# An antibody Fv against a cupredoxin-like protein

The target was a putative cupredoxin-like copper-binding protein from Allobranchiibius, possibly a single domain of it. All structures and binding outcomes here were computed, and none was measured.

Target: MTFTPGTYTFDVKNGGSATHALKIVGPGVDKSTSDIAAGKSATLTVTLKAGTYDVNCPVANHKMLGMDVKIKVA

Starting Fv: VH: EVQLVESGGGLVQPGGSLRLSCAASGFTLSSYAMNWVRQAPGKGLEWVSYISSSGSEIYYADSVKGRFTISRDNAKNSLYLQMNSLRAEDTAVYYCAREGLPMPRRIFVFLADYWGQGTLVTVSS VL: DIVMTQSPLSLPVTPGEPASISCRSSQSLRYSGGGAPLDWYLQKPGQSPQLLIYLASYRLSGVPDRFSGSGSGTDFTLKISRVEAEDVGVYYCMQSDEGWTFGQGTRLEIK

In silico complex, binder last:
């Protein structure tokens, strides 16, 4: 996944069977959605700089663990 | 390559017990929520149970609550389903399924992206 | 509980011809902000289910473009523009708005 620098609003849809959240961490960004119940959605607005961002699903009440997805910004 | 391989199915009498295993390879299981889904012979798919990546959240279908226990051993990259007090209607192929996070454009979606091959459980007198 | 109803339940198709499968939900399926919590799976003979389409219309990476999904609200359709031999199997729709519920399946066969 490759983006240009700028402000993005990501839509996060939970098609899983339980609560999830989505966190983006990287240059100038450390931001998460609130918890998203199964079948619901949320948005996350971040300003991306050149670099690589980690995207994961933090477990409620826990440290950053879960899926590892990366986005690259050129 | 992502693979999920179930095992532990077999023939058992009503009231008996079985423990199913799901071995993951090609990815780190601790990063993913996991589900069990079953399919009775000649029938459709029915969700059975969910466990979060850490194991802190667990849910069951009403038809199996109190009889089935989902668990995971992230160090062994494995998922389990302990099935007690089995009934004839539990006869099915049992699949484990991973919840992935594809991103088309600017949308992140949690969904079931990979399934194992299934293991057959037959509950019969 | 959301009930998912597929039609037809059996679909014999001549190779190279189109196929269309319908899925209807008992309740409207809609994410806030757009899209639908509706997925399509194919279970090939002797294999496990595999995801084809999610959000009603998005193809999973690696799925051939002859597969397309459409629909909103309560009515959804999976189309195969030109059926090939490897497309044989049972197709399931699944809703994820309230837990996971699958349709009964549509068996696609070569006639």
């Amino acid at each position: 996944m490759t983006f240009t620098p700028g402000t993005y609003t990501f839509d996060v849809k939970n098609g899983g069977s339980a609560t999830h959240a989505l966190k983006i961490v990287g240059p100038g960004v450390d931001k998460s959605t609130s918890d998203i119940a199964a079948g619901k959605s949320a948005t996350l607005t971040v300003t991306l700089k050149a670099g690589t961002y980690d995207v994961n699903c933090p477990v409620a009440n826990h440290k950053m663990l879960g899926m590892d997805v990366k986005i690259k910004v050129a | 390559e992502v693979q999920l391989v179930e095992s532990g199915g077999g023939l058992v009498q009503p009231g008996g017990s079985l423990r199913l295993s799901c071995a993951a390879s090609g990815f780190t299981l601790s990063s993913y929520a996991m589900n069990w889904v079953r399919q009775a012979p000649g029938k459709g798919l029915e969700w059975v149970s969910y466990i979060s990546s850490s194991g802190s959240e667990i849910y069951y279908a009403d038809s199996v609550k109190g009889r089935f226990t989902i668990s995971r051993d992230n160090a062994k990259n494995s998922l389990y389903l302990q099935m007690n007090s089995l009934r004839a209607e539990d006869t099915a192929v049992y699949y484990c399924a991973r919840e992935g996070l594809p991103m088309p454009r600017r949308i992140f979606v949690f969904l079931a992206d990979y399934w194992g091959q299934g293991t057959l459980v037959t509950v019969s007198s | 509980d959301i009930v998912m109803t597929q039609s037809p339940l059996s679909l014999p198709v001549t190779p190279g011809e189109p196929a269309s499968i319908s899925c209807r939900s008992s309740q409207s399926l809609r994410y806030s902000g757009g899209g639908a919590p509706l997925d399509w799976y194919l279970q090939k003979p002797g294999q496990s289910p595999q995801l084809l389409i999610y959000l009603a219309s998005y193809r999973l990476s690696g799925v051939p473009d002859r597969f397309s999904g459409s629909g909103s609200g309560t009515d959804f359709t999976l189309k195969i523009s030109r059926v090939e031999a490897e497309d044989v199997g049972v197709y399931y729709c699944m809703q994820s708005d309230e837990g996971w519920t699958f349709g009964q399946g549509t068996r696609l066969e070569i006639k």

Numbering runs sequentially along each chain. HC and LC mark the binder's heavy and light chains, and unmarked residues belong to the target.

In the starting design, HC CDR3 lay along the target's Asp11–Lys13 strand, pairing backbone to backbone through HC Arg106, Phe108 and Phe110. HC Glu99 and LC Trp100 met the Gly15–Ser17 loop, while LC CDR1 sat near Lys13 and Gly39–Ser41. Each mutant was built on and compared with the template, the best design so far.

## Mutant 1

HC E99T/F110Q was predicted to weaken binding greatly. HC Glu99 had hydrogen-bonded to Ser17 and His20, and HC Phe110 had rested against Asn14, His20, Cys57 and Met67. The mutant could not be placed reliably, perhaps because threonine lacks the reach and glutamine the broad nonpolar face.

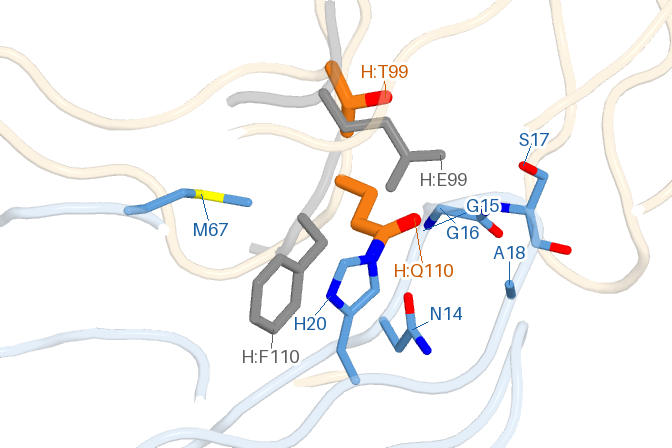
HC E99T/F110Q overlaid on the template near Ser17, His20 and Met67, with old side chains gray, new ones orange and target residues blue. In every panel, a dashed line is a polar contact in that particular model; only those that persist from model to model count as bonds in the text.

## Mutant 2

HC L111G with LC S32I/G33N scored far below the template, and its placement was uncertain. LC Ser32 had made a backbone hydrogen bond to Ser41, while the other two positions only grazed the target. Removing one glycine and adding another may have disturbed the loops.

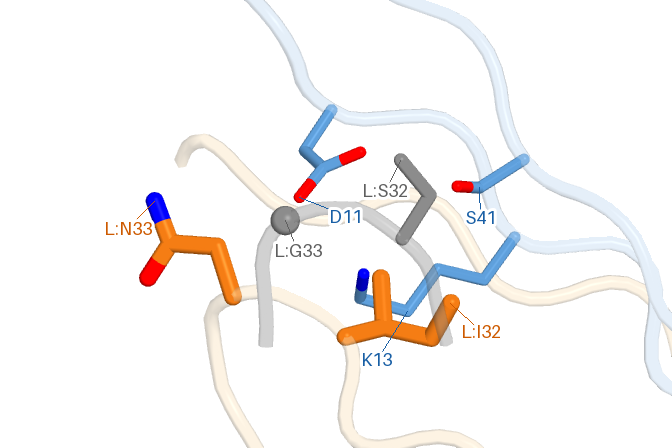
LC S32I/G33N overlaid on the template beside Asp11, Lys13 and Ser41.

## Mutant 3

With HC R106F/I107T, the modelled interaction got stronger. HC Phe106 kept the arginine's backbone pairing with Asp11 and its contacts with Tyr8 and Phe10, and added Phe3. This aromatic cluster plausibly suited a ring better than a charge. HC Thr107, β-branched like isoleucine, still touched Asp11 and Lys13, and HC Phe108 gained Ile71. Both mutations entered the template.

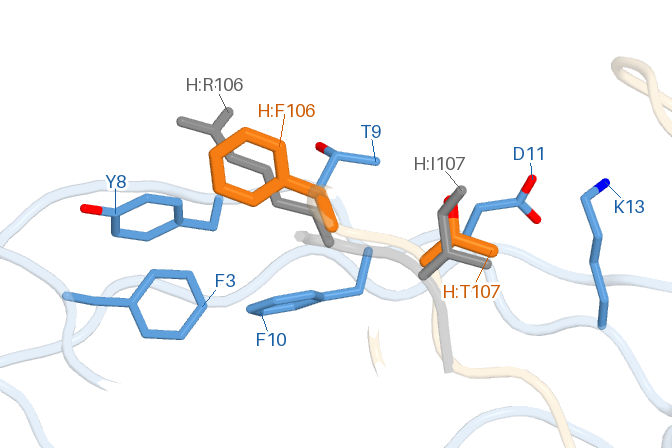
HC R106F/I107T with Phe3, Tyr8, Phe10, Asp11 and Lys13.

## Mutant 4

HC S31G/Y50F/S53G scored level with the template and was not kept. HC Gly31 lost the serine's hydrogen bonds to the Gly66 and Asp68 backbone, and HC Gly53 gave up a faint contact with Leu65. HC Phe50 stayed against Ala18 and added His20. Either these changes were minor or they cancelled out.

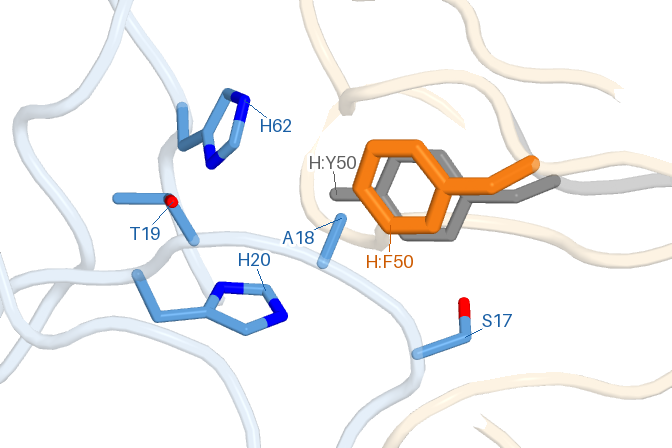
HC Y50F beside Ser17, Ala18 and His20.

## Mutant 5

HC S30R/F106S/F108N scored far lower, leaving no dependable model of the complex. HC Ser30 had been peripheral, but HC Phe106 had covered the aromatic cluster and HC Phe108 had contacted Phe10, Val12, Leu22, Val55 and Ile71. Small polar replacements probably left this hydrophobic surface unfilled.

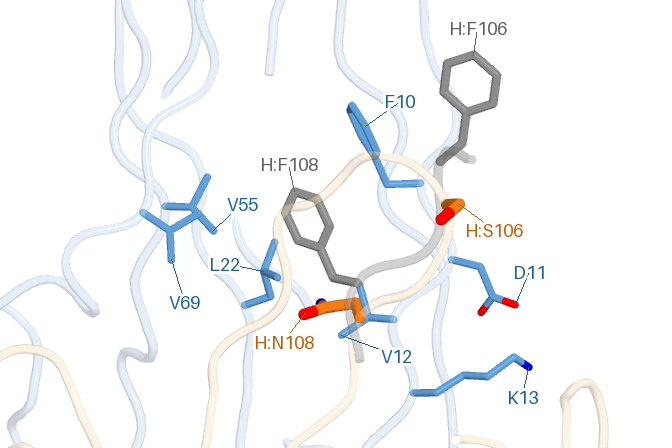
HC F106S/F108N overlaid on the template near Phe10, Val12, Leu22 and Val55.

## Mutant 6

For HC T107N with LC D97S, predicted binding weakened sharply and the pose was unresolved. HC Thr107 had lain against Asp11 and Lys13, whereas LC Asp97 only brushed Ala38–Lys40. Asparagine favors strands less than threonine or isoleucine does, which may have undermined the backbone pairing.

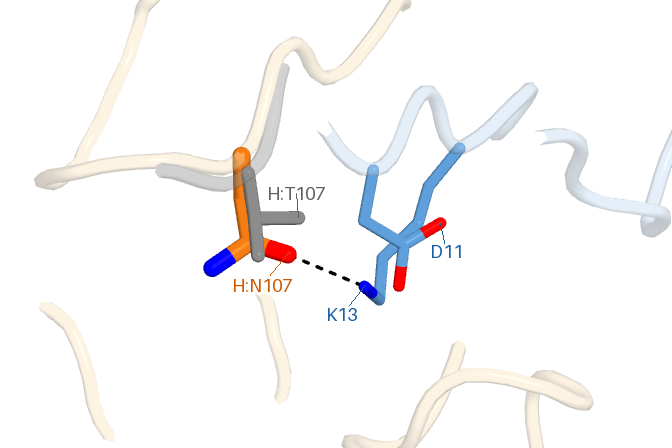
HC T107N next to Asp11 and Lys13.

## Mutant 7

HC F108L with LC S32T made the modelled interaction much weaker. HC Leu108 retained the backbone pairing and touched Phe10 and Leu22, but no longer reached Val12, Val55 or Ile71. HC Met103 picked up Ile71, and HC Thr107 lost Asp11. Since LC Thr32 preserved the serine's backbone hydrogen bonds, an underfilled pocket was the likelier cause.

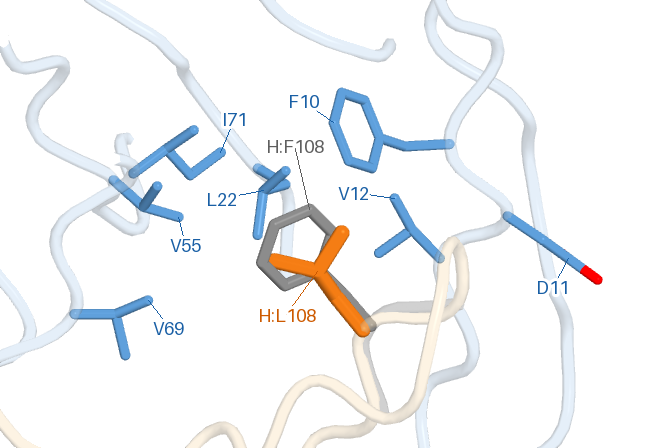
HC F108L among Phe10, Val12, Leu22, Val55 and Ile71.

## Mutant 8

HC T28Y/S52V with LC Y31S fell far below the template and yielded no trustworthy pose. The HC positions had made little or no contact. LC Tyr31, however, had touched Lys13, Asn14, Gly39 and Lys40 and hydrogen-bonded to the Asn14 and Gly15 backbone, a span probably beyond serine.

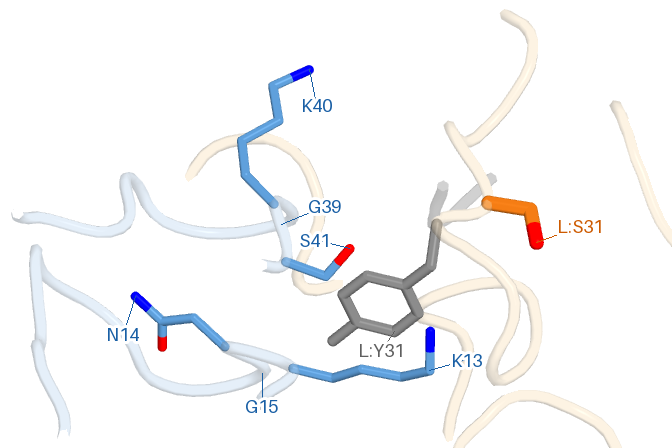
LC Y31S overlaid on the template near Lys13–Gly15 and Gly39–Ser41.

## Mutant 9

HC Y32D with LC Y31F/G33P was predicted to weaken binding severely, with the placement again in doubt. HC Asp32 put an acid where tyrosine had touched Asp68. LC Phe31 lacked the hydroxyl available for hydrogen bonding, and LC Pro33 restricted a flexible position near Lys13. Any of these could have been responsible.

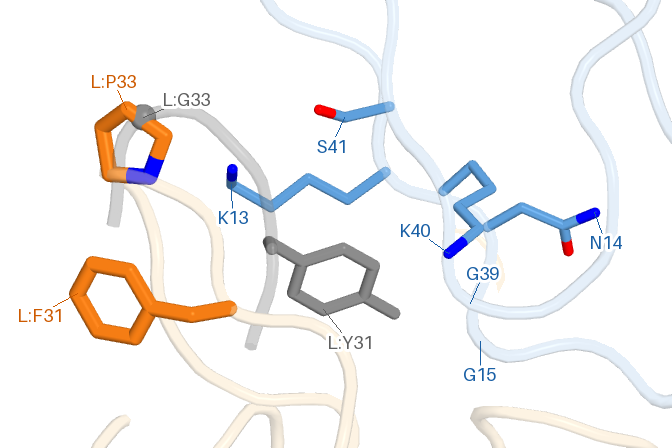
LC Y31F/G33P overlaid on the template beside Lys13–Gly15 and Gly39–Ser41.

## Mutant 10

HC M103L with LC Y31E/S32D scored far below the template and had no settled pose. HC Met103 had contacted Met1, Phe3 and Phe10, and LC Ser32 had bonded through its backbone to Lys13 and Ser41. Like both earlier mutants replacing LC Tyr31, this one fared badly, suggesting that the tyrosine mattered in this template, though it was never changed alone.

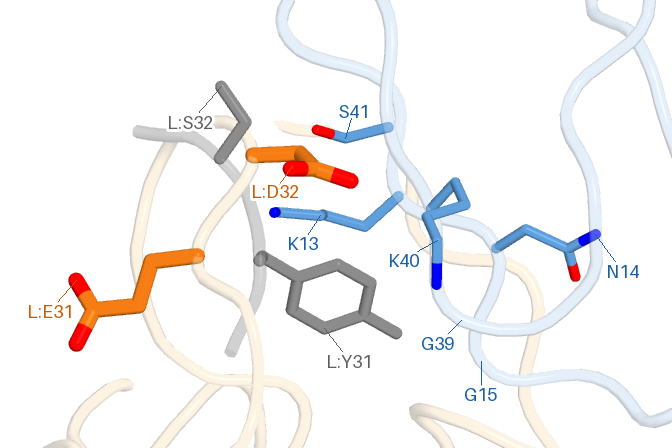
LC Y31E/S32D near Lys13, Gly15, Lys40 and Ser41.

## Mutant 11

HC S54D/E57D with LC P37L was predicted to strengthen binding. HC Asp54 traded a hydrogen bond to the Ala60 backbone for contact with His62, and the shorter HC Asp57 let go of Ala60. Where proline had only grazed Gly39, LC Leu37 lay against Lys13, Gly15 and Gly39, seemingly taking over from LC Tyr31, which lost contacts along Lys13–Gly15. LC Ser32 gained a side-chain hydrogen bond to Lys13. All three mutations were carried forward.

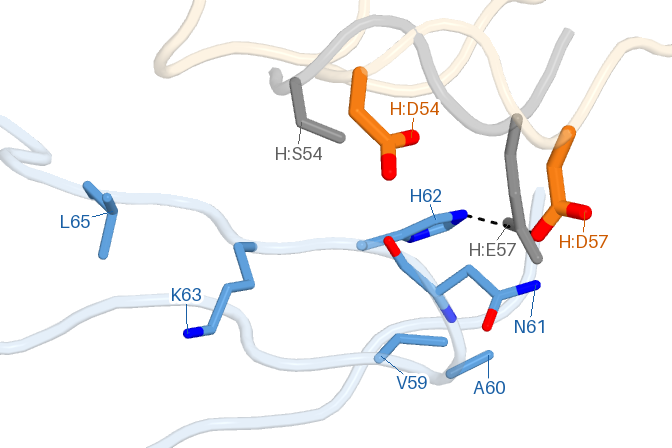
HC S54D/E57D by Ala60 and His62.

## Mutant 12

The modelled interaction got far weaker with HC F27W/S53R and LC S32A. HC Trp27 stayed clear of the target, and HC Arg53 gained a hydrogen bond to the Cys57 backbone. LC Ala32 lost the side-chain bond to Lys13, and LC Leu37 also left that lysine. These losses may have contributed, but hardly explained so large a drop.

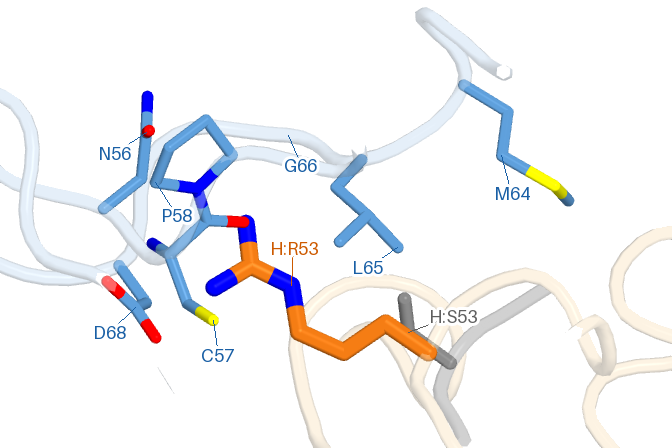
HC S53R near Cys57, Pro58 and Leu65.

## Mutant 13

HC S31N with LC S32D/D97E scored above the template and replaced it. LC Asp32 turned the serine's hydrogen bond with Lys13 into a salt bridge, a plausible source of the gain. HC Asn31 rested on Leu65 and Gly66, shifting its hydrogen bond from the Leu65 backbone to that of Gly66. LC Glu97 remained marginal.

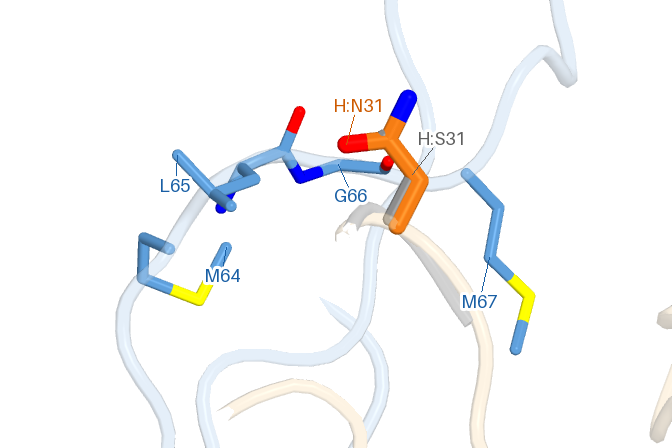
HC S31N alongside Leu65 and Gly66.

## Mutant 14

HC L101F/L111I with LC G33Q weakened predicted binding substantially. HC Phe101 added Val69 to the leucine's contacts with Leu22 and Met67, but HC Phe108 lost Ile71 and HC Tyr32 lost Met67, possibly through crowding. HC Ile111 and LC Gln33 made only glancing contact. Neighboring LC Asp32 lost its backbone bond to Lys13 and approached the like-charged Asp11.

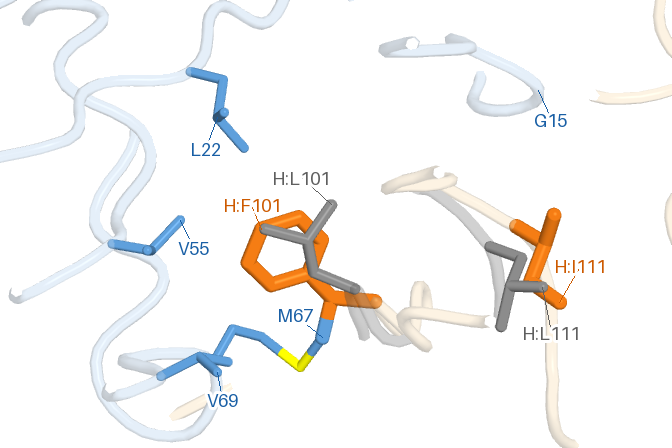
HC L101F/L111I with Gly15, Leu22, Met67 and Val69.

## Mutant 15

HC M103L/P104H with LC Y58I strengthened the modelled interaction and was kept. HC Leu103 held Phe3 and exchanged Met1 for Phe10, while HC Phe110 gained Val12. HC His104 and LC Ile58, like their predecessors, made no lasting contact, and LC Asp32 and Gly35 lost backbone bonds to Lys13. Closer hydrophobic packing may have outweighed those losses. With HC M103L and LC S32D both now accepted, LC Y31E looked the likeliest problem in mutant 10.

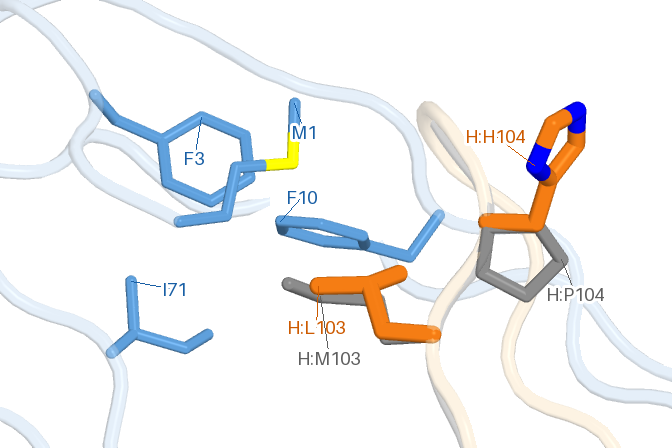
HC M103L/P104H near Met1, Phe3 and Phe10.

## The final design

Mutant 15 was the best overall, scoring far above the starting design with a confidently predicted interface. It carried HC S31N/S54D/E57D/M103L/P104H/R106F/I107T and LC S32D/P37L/Y58I/D97E.

Final Fv: VH: EVQLVESGGGLVQPGGSLRLSCAASGFTLSNYAMNWVRQAPGKGLEWVSYISSDGSDIYYADSVKGRFTISRDNAKNSLYLQMNSLRAEDTAVYYCAREGLPLHRFTFVFLADYWGQGTLVTVSS VL: DIVMTQSPLSLPVTPGEPASISCRSSQSLRYDGGGALLDWYLQKPGQSPQLLIYLASIRLSGVPDRFSGSGSGTDFTLKISRVEAEDVGVYYCMQSEEGWTFGQGTRLEIK

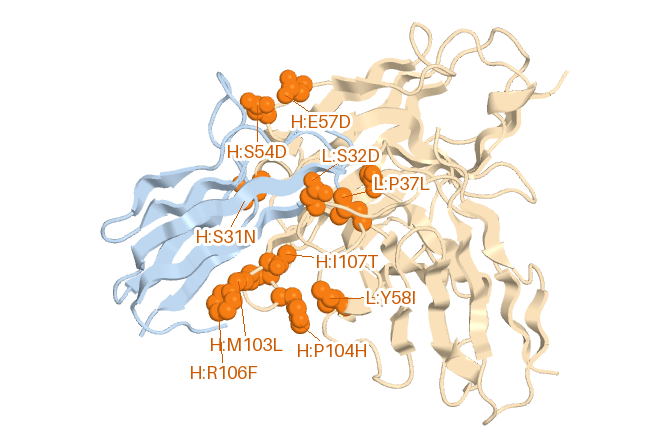
The final complex, with the target pale blue, the binder pale orange and side chains that differ from the start as orange spheres.

## What the target wants

The predictions favored an HC CDR3 that paired with the Asp11–Lys13 strand and covered the hydrophobic surface beside it. That meant phenylalanine at HC 106 against Phe3, Tyr8 and Phe10, at HC 108 against Val12, Leu22 and Val55, and at HC 110 against His20 and Met67. Leucines suited HC 101 and 103, and a β-branched residue suited HC 107.

Around this core, the models favored HC Glu99 bonding to Ser17 and His20, with LC Trp100 and Leu37 against the Gly15 loop. Aspartate at LC 32 could pair with Lys13, although that salt bridge was not among the final model's main contacts.

Mutants scored poorly when they shrank the CDR3 phenylalanines or made them polar, replaced LC Gly33, or removed LC Tyr31 while it still bridged two target loops. Because mutations always came in groups, these preferences for individual positions remained inferences.